Client: The target is the gliding motility lipoprotein GldH from Mucilaginibacter, possibly just one domain of it: MARIKLFWVSVVAMAALQACSDPSQVFDNNTEIANHNWSYVNRVKYDVDIADNSIPYNLYFNVRVTGNYRYSNLFALVKMTSPGKKTLVTRYEFKLAKPDGEWLGSGTGNLYSYQILIRKNFKFPAAGKWHFELEQNMRDNPLHDVSDAGLRIEKAK

The starting design is a minibinder of 66 residues: MEFILWDPDLAALEAELKELIANEIANDPNVEFEILEAGYTPDPASLGVDSDAPGYYYVILRRRKK

Co-folded model of the target and the binder:
Amino acid sequence: MARIKLFWVSVVAMAALQACSDPSQVFDNNTEIANHNWSYVNRVKYDVDIADNSIPYNLYFNVRVTGNYRYSNLFALVKMTSPGKKTLVTRYEFKLAKPDGEWLGSGTGNLYSYQILIRKNFKFPAAGKWHFELEQNMRDNPLHDVSDAGLRIEKAK
Amino acid sequence: MEFILWDPDLAALEAELKELIANEIANDPNVEFEILEAGYTPDPASLGVDSDAPGYYYVILRRRKK
């Protein structure tokens, strides 16, 4: 329990450094999935500070899969909990390959990377600390051959 | 994409649903909605959500571009 929370603290610190180098970026992080086997009880978790809820944001789901990933798609839950403790759960289907097996992601070697828009021009109903949890929602558990899952949030123009 | 909403109080769920739809239309007026499923479950873990109550009313709502 505590060791997992310590990893998340380190991830938040790295995201803050990246925000200084890109003024539109609020958060962009990826979490390595141990042994590339993503259990649905092992949710990827982030706390993100939203300072200005009067402007729109773009939200992205990040994922990397190996070339051995068995499916052309990935279902995931994105759980957003407001500072007021209301949770919104949204289920997405991400297309990772064409029907003929051609990968749609960016690849170098045996990894295929995706940064997939999930919300465009989204306005947060409250400023403050927002909690995100990312959970695989496939029939398989653990879901094999997932290297990383993550989240990007940027100011929309 | 699909929203999953739940509440032990049906009236609160209906209010949350209306608020969600209004907020989504305010963000993008070119979307439409379909209720895929609605009901009551004694085990909200079957919806992929954590639970502190013995049962919940729920709605699964699809949003898509027109």
């Amino acid at each position: 329990m505590a060791r997992i929370k310590l990893f998340w603290v380190s991830v938040v610190a790295m995201a803050a450094l990246q925000a200084c180098s890109d003024p539109s970026q609020v958060f962009d992080n990826n979490t390595e999935i141990a042994n590339h086997n993503w259990s649905y009880v092992n949710r990827v978790k982030y706390d993100v500070d939203i300072a200005d809820n009067s402007i729109p944001y773009n939200l992205y789901f990040n994922v990397r899969v190996t070339g051995n990933y068995r499916y052309s798609n990935l279902f995931a839950l994105v759980k957003m909990t407001s500072p007021g403790k209301k949770t919104l759960v949204t289920r997405y289907e991400f297309k990772l390959a064409k029907p003929d097996g051609e990968w749609l992601g960016s690849g170098t070697g045996n990894l295929y990377s995706y940064q997939i828009l999930i919300r465009k021009n989204f306005k947060f109903p409250a400023a403050g600390k927002w909690h995100f949890e990312l959970e695989q929602n496939m029939r398989d558990n653990p879901l094999h051959d997932v290297s990383d899952a993550g989240l990007r949030i940027e100011k929309a123009k | 994409m699909e929203f999953i909403l739940w509440d032990p109080d049906l009236a609160a769920l209906e209010a949350e649903l209306k608020e969600l739809i209004a907020n989504e239309i305010a963000n993008d007026p070119n979307v439409e909605f379909e209720i895929l499923e609605a009901g009551y479950t004694p085990d909200p873990a079957s919806l992929g959500v954590d639970s502190d109550a013995p049962g919940y009313y729920y709605v699964i709502l699809r949003r898509r571009k027109k």

How does it sit on the target?

Consultant: All the structures and outcomes here come from computation, not measurement. The binder's first strand pairs with a target strand, E2 and I4 making backbone hydrogen bonds with target R91 and V89. M1 rests on target T90, Y92 and R119, F3 and the helix residue L20 cover target L88, and I4 and W6 lie against target V89.

Salt bridges join binder E2, E19 and E24 to target R91, K86 and R119, respectively. The backbone of binder G48 hydrogen-bonds to target K79, while binder R63 sits near the like charge of target R119.

Client: What happens with the substitutions M1G and F3L?

Consultant: They are predicted to impair binding severely, leaving no reliable placement. Glycine removes the side chain lying across target T90, Y92 and R119, and leucine offers target L88 less surface than phenylalanine. Lost packing is the likely cause, though the two effects can't be separated.

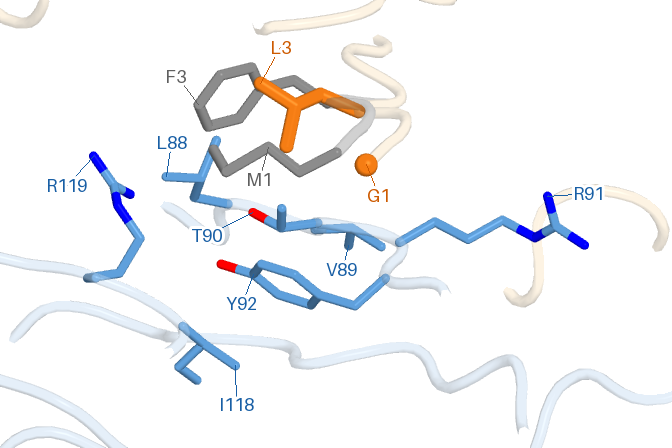
M1G and F3L are overlaid on the earlier pose near target L88, T90, Y92 and R119, with old side chains gray, new ones orange and target residues blue. Only one of the repeated predictions is pictured each time, with dashes for its possible hydrogen bonds; the description keeps to bonds found in a majority of the models.

Client: How about P8V in a loop and N27Q in the helix?

Consultant: Predicted binding is essentially unchanged, so neither is kept. N27 only grazes target N121, F122 and K123, whereas the longer glutamine hydrogen-bonds to the K123 backbone. Position 8 has no lasting contact either way. An added hydrogen bond need not bring a net gain.

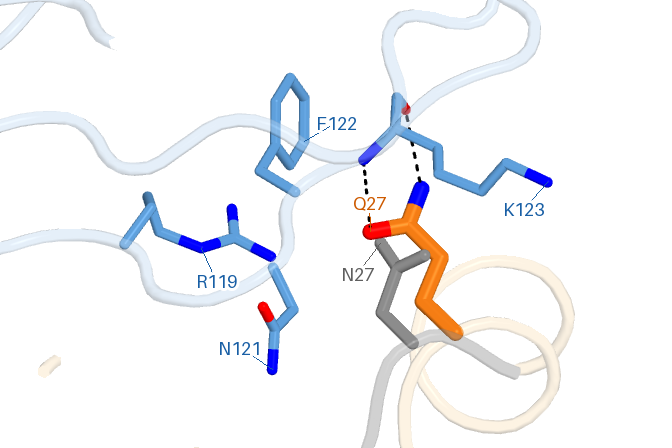
N27Q is shown beside target N121, F122 and K123.

Client: And L17K with N23Y, both in the helix?

Consultant: This step is predicted to improve binding, and it becomes the working design. N23 has no stable partner, but tyrosine hydrogen-bonds to the backbone of target K123 and lies against target P125. Aromatic rings suit proline's nonpolar surface, and position 17 stays off the target, so Y23 is the likelier contributor, although it isn't tested alone.

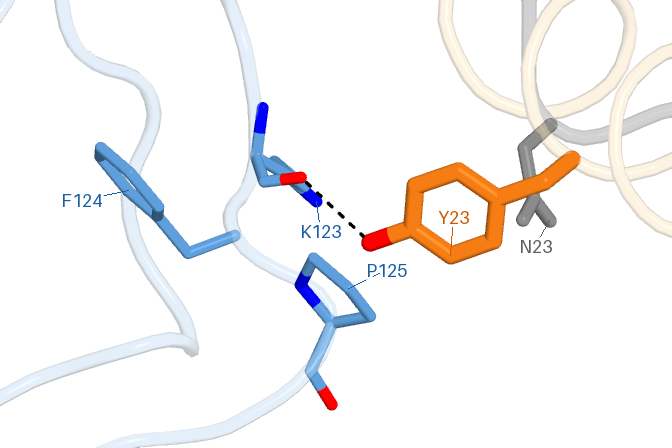
N23Y is shown with target K123, F124 and P125.

Client: What do M1F, I4T and D7E do to the first strand?

Consultant: Together they are predicted to impair binding greatly, and no dependable pose emerges. A rigid ring may fit target T90, Y92 and R119 less well than flexible methionine, while threonine brings a polar group to where I4 meets target V89. D7 has no steady contact to lose.

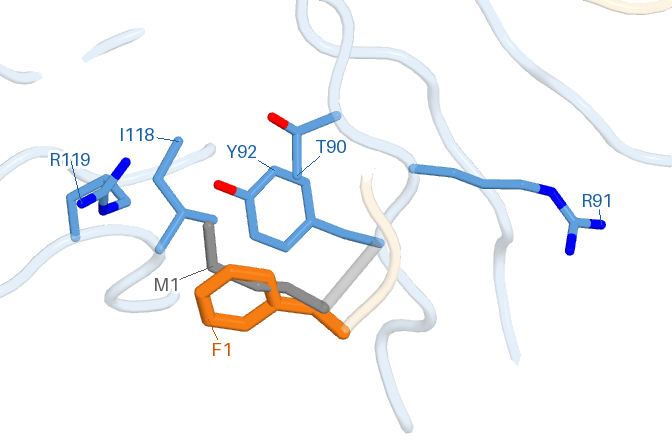
M1F appears near target T90, Y92 and R119.

Client: What about W6Y with N27K?

Consultant: The pair is predicted to impair binding sharply, with the binder's position left uncertain. Tyrosine shrinks the ring lying on target V89, and lysine puts a positive charge where N27 brushes target K123. Charge repulsion is plausible, but this step can't assign the loss to either substitution.

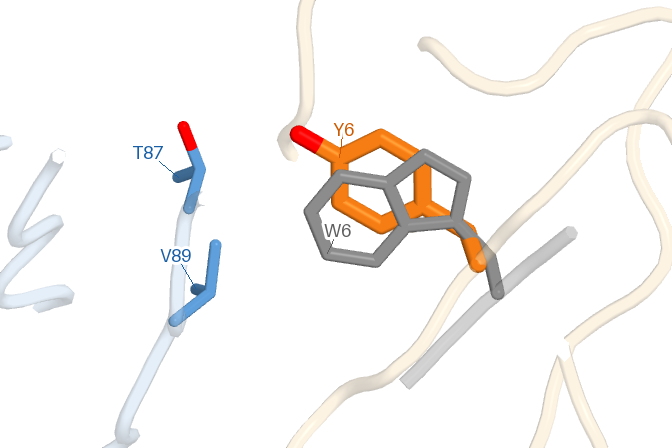
W6Y is drawn beside target T87 and V89.

Client: Suppose the substitutions are L5H, Y23L and E24L?

Consultant: They are predicted to impair binding heavily, and the model finds no trustworthy pose. Leucine can reproduce neither the hydrogen bond from Y23 to target K123 nor the salt bridge from E24 to target R119, so the helix probably loses polar anchoring. L5 only skims target L88, and histidine's part is unclear.

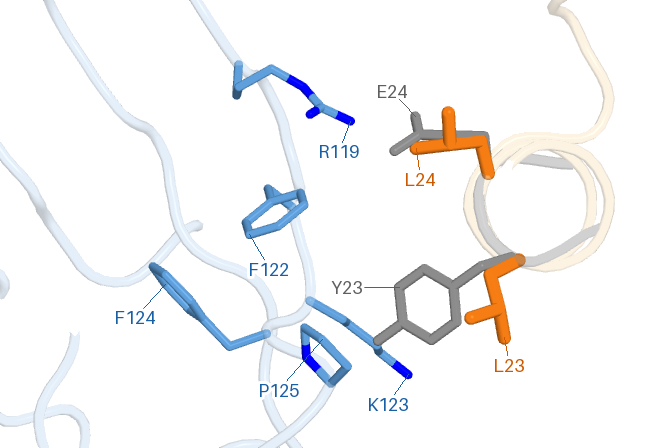
Y23L and E24L are laid onto the earlier pose near target R119, K123 and P125.

Client: How do Y23F and the loop substitution L47T fare?

Consultant: This combination is predicted to impair binding. Lacking the hydroxyl, F23 settles against target F122 in place of tyrosine's contacts with K123 and P125. Position 47 stays clear of the target, but neighbouring G48 loses its hydrogen bond to target K79. Either loss could matter, and the working design keeps Y23 and L47.

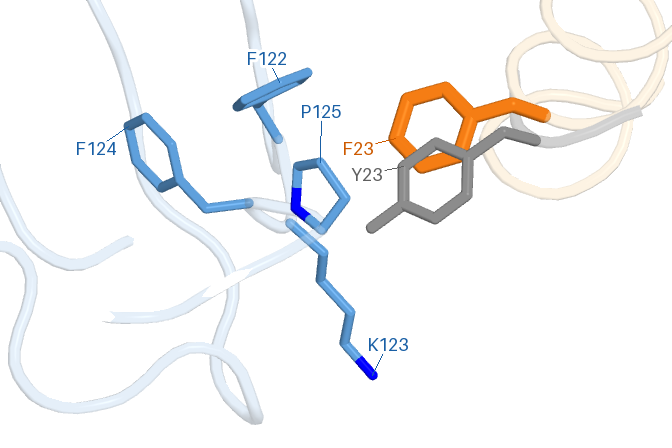
Y23F is shown among target F122, K123, F124 and P125.

Client: What follows from E2K and V49D?

Consultant: They are predicted to impair binding drastically, with no credible placement. E2 pairs with the positive target R91, so lysine would turn an attraction into a repulsion. V49 has no regular contact, though a new charge in its loop may also count.

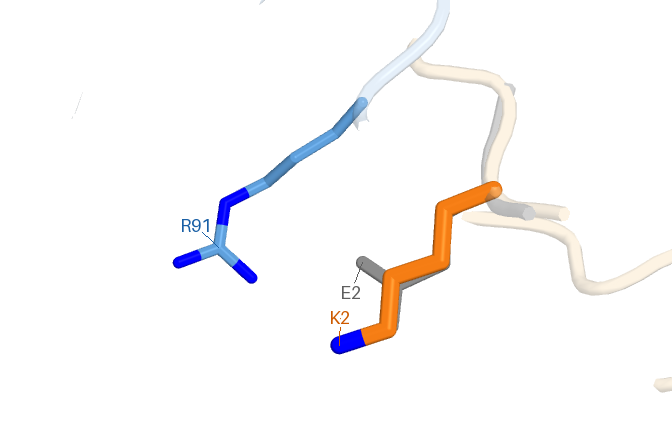
E2K is superimposed on the earlier pose beside target R91.

Client: And E16V in the helix with D50Y in the loop?

Consultant: That step is predicted to impair binding strongly, and the pose is unresolved. E16 lightly touches target K86, as D50 does target R43. Removing acids near these basic residues may weaken electrostatic attraction, but such faint contacts don't explain so large a loss.

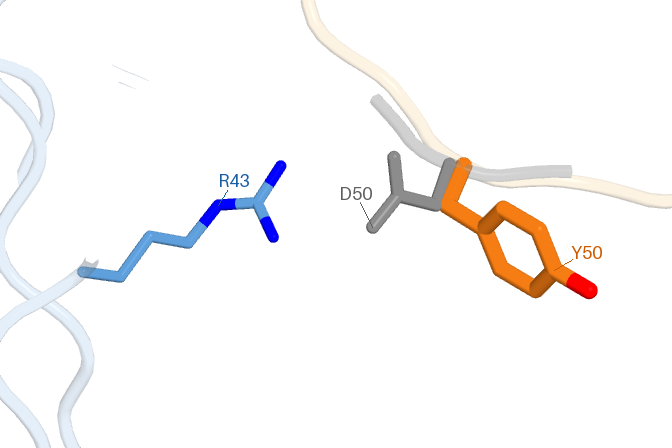
D50Y is overlaid on the earlier pose next to target R43.

Client: What if E2K comes with F3Y?

Consultant: The two are predicted to impair binding, and the binder sits differently. Position 2 gives up its backbone bond and salt bridge with target R91 and pairs with the backbone of target T87 and V89. The ring at position 3 moves from target L88 to V89. The strand seems to slip along its partner, perhaps because lysine is unfavorable beside R91.

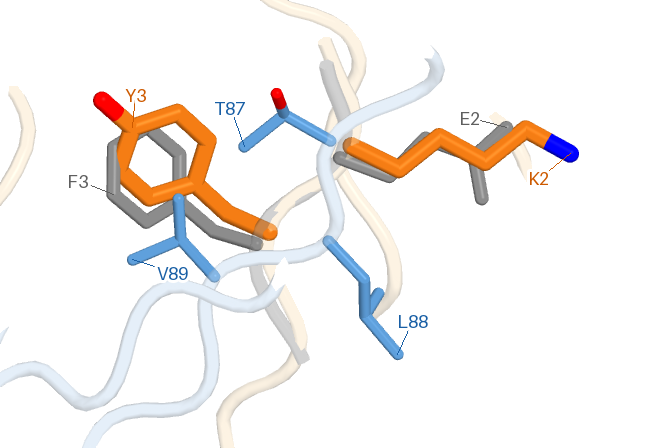
E2K and F3Y appear near target T87, L88 and V89, with the old binder laid onto the new pose.

Client: How does W6I with E24R turn out?

Consultant: It is predicted to impair binding severely, and no pose can be trusted. Arginine replaces the acid paired with target R119, which already has binder R63 nearby, so positive charges probably crowd together. Isoleucine also removes the broad ring on target V89.

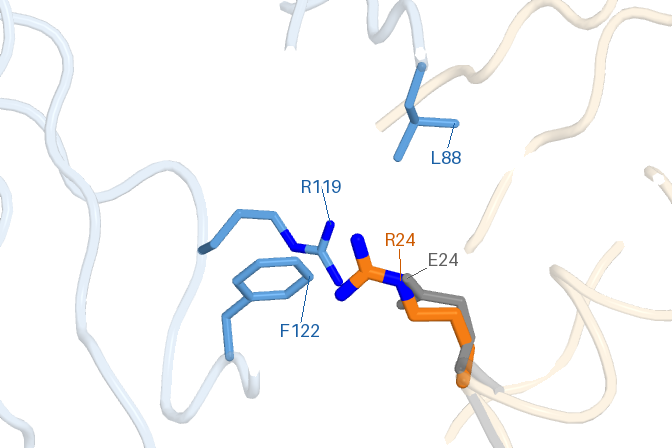
E24R is set onto the earlier pose near target L88, R119 and F122.

Client: What about F3Y and D50E?

Consultant: These are predicted to impair binding. The longer E50 turns a faint contact with target R43 into a salt bridge, and Y3 hydrogen-bonds to target R119. However, its ring leaves target L88 for T90. The new polar contacts may not repay the loss of nonpolar packing on that leucine.

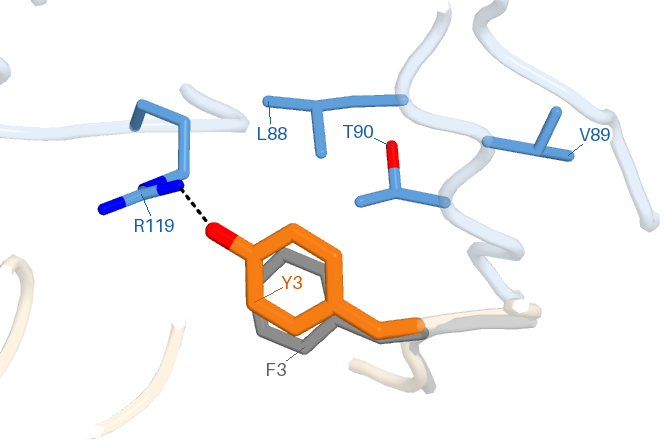
F3Y is drawn with target L88, T90 and R119.

Client: And M1Q, E16I and G48A together?

Consultant: The trio is predicted to impair binding greatly, leaving the placement in doubt. Glutamine is more polar than the methionine resting on target T90, Y92 and R119. Alanine may restrict the loop shape that lets G48 reach target K79, and isoleucine removes an acid near target K86. Any of these could contribute.

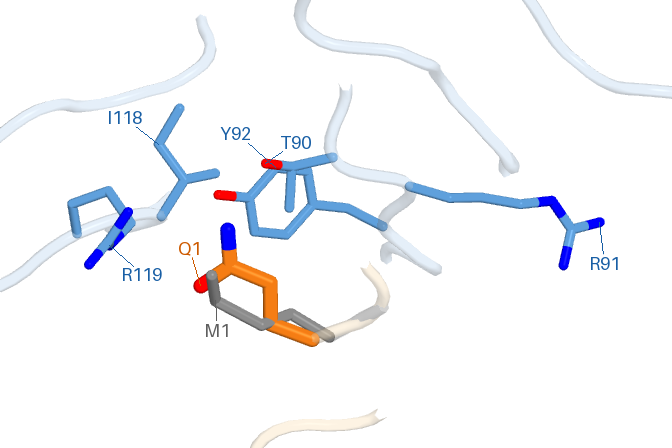
M1Q is laid onto the earlier pose by target T90, Y92 and R119.

Client: What does N27Q do alongside K65P in the third strand?

Consultant: This pairing is predicted to improve binding, and both join the working design. Where N27 grazes target K123, glutamine hydrogen-bonds to its backbone and also packs against it. Position 65 has no steady contact before or after. Since N27Q with P8V is neutral on the starting design, the gain may depend on Y23 now sharing that site, or on an indirect effect of proline.

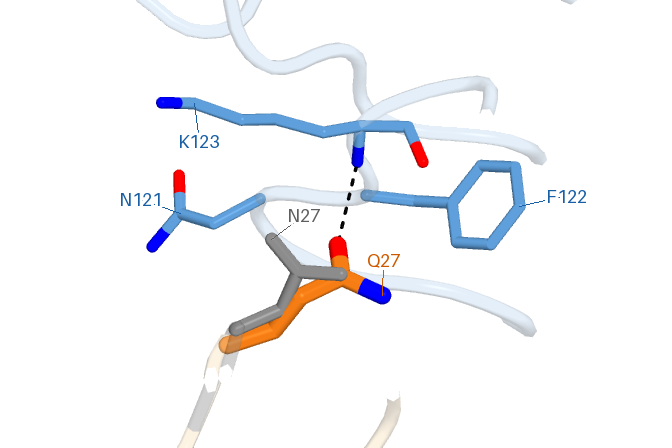
N27Q appears next to target N121, F122 and K123.

Client: How about E2D, I4F and E16M?

Consultant: They are predicted to impair binding sharply, with no reliable pose. The shorter aspartate may fall short of target R91, and phenylalanine may be too bulky where I4 meets target V89. E16 has no lasting contact in this working design.

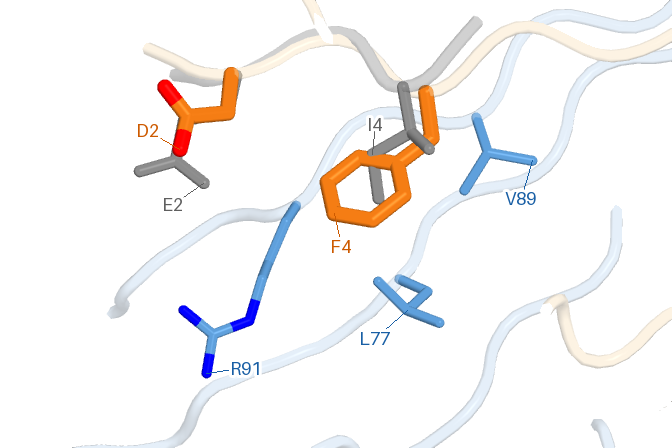
I4F and E2D are shown with target L77, V89 and R91.

Client: And I4V with E16F?

Consultant: This step is predicted to impair binding heavily, again without a dependable placement. Valine is just one carbon smaller than isoleucine, so the fit against target V89 may be exacting. Yet every variant replacing E16 fares very poorly, and that acid may matter in a way its contacts don't reveal.

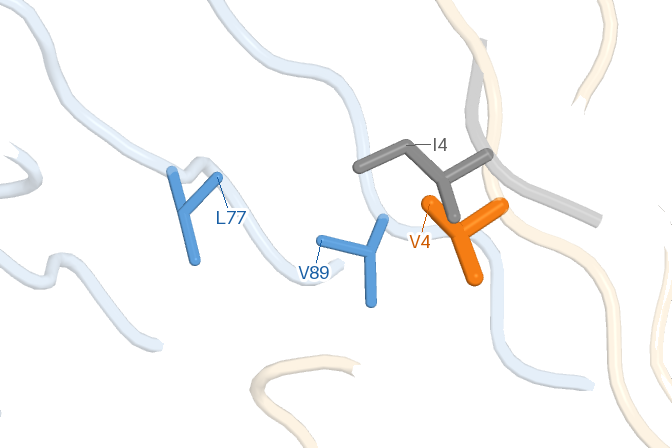
I4V is drawn beside target L77 and V89.

Client: What happens when E2D accompanies F3Y?

Consultant: The combination is predicted to impair binding. D2 keeps the backbone bond to target R91 but loses the salt bridge, consistent with its shorter reach. Y3 again trades target L88 for T90 and a hydrogen bond to R119, and binder L20 comes off L88 too.

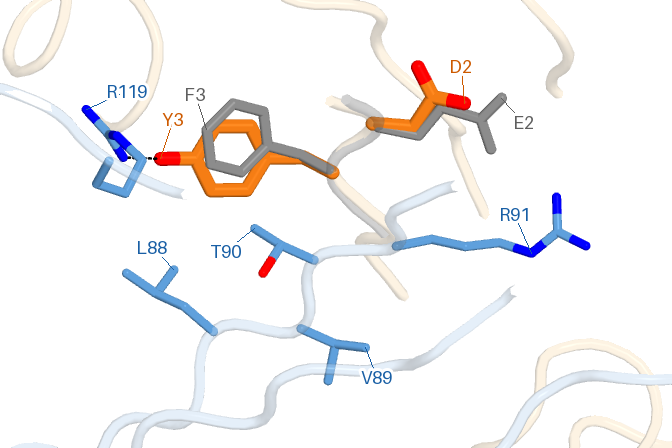
F3Y and E2D appear with target L88, T90, R91 and R119.

Client: What about W6Y, P8V and V49L?

Consultant: They are predicted to improve binding, and all three enter the working design. Y6 touches target V89 more lightly than tryptophan, L49 now brushes the same valine, and position 8 remains out of contact. Binder D50 also comes near the like charge of target E133. These contacts don't explain the gain. Tyrosine is tolerated here, which casts suspicion on N27K in the earlier W6Y step.

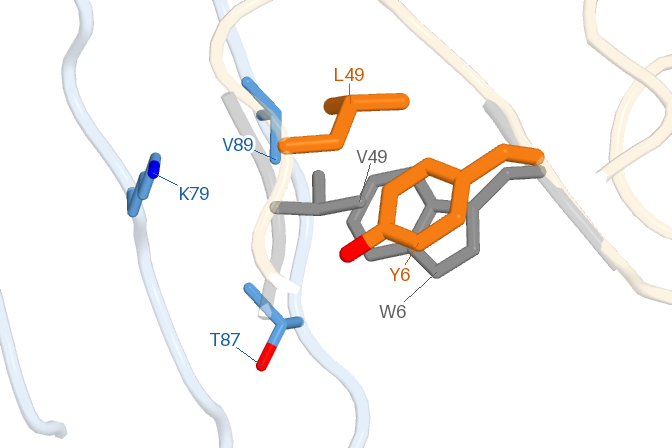
W6Y and V49L are shown near target K79, T87 and V89.

Client: Which design comes out best overall?

Consultant: The one carrying W6Y, P8V, L17K, N23Y, N27Q, V49L and K65P. Together they are predicted to improve binding greatly over the start, with a confidently modelled interface. Its sequence is: MEFILYDVDLAALEAEKKELIAYEIAQDPNVEFEILEAGYTPDPASLGLDSDAPGYYYVILRRRPK

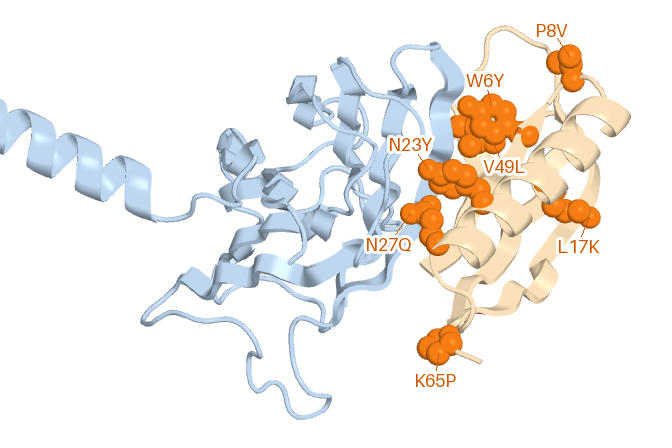
The whole final complex shows the target in pale blue and the binder in pale orange, with side chains that differ from the start as orange spheres.

Client: So what does this target want from a binder?

Consultant: The predictions favor a strand whose backbone pairs with target V89 and R91. Along it, they favor flexible, nonpolar M1 across target T90, Y92 and R119, an acid as long as E2 for target R91, and I4 against target V89. F3 and L20 supply nonpolar cover for target L88.

From the helix, they favor acidic E24 at target R119, the ring and hydroxyl of Y23 at target P125 and K123, and neutral, polar Q27 reaching the K123 backbone. In the loop, G48 meets target K79 and acidic D50 pairs with target R43. E16 seems worth keeping despite its scant contact.

Because the substitutions come in groups, each preference is an inference. Still, the predictions argue against positive charges facing target R91, R119 or K123, against changing the size or polarity of binder positions 1 and 4, and against a hydroxyl at position 3, where the ring then leaves target L88.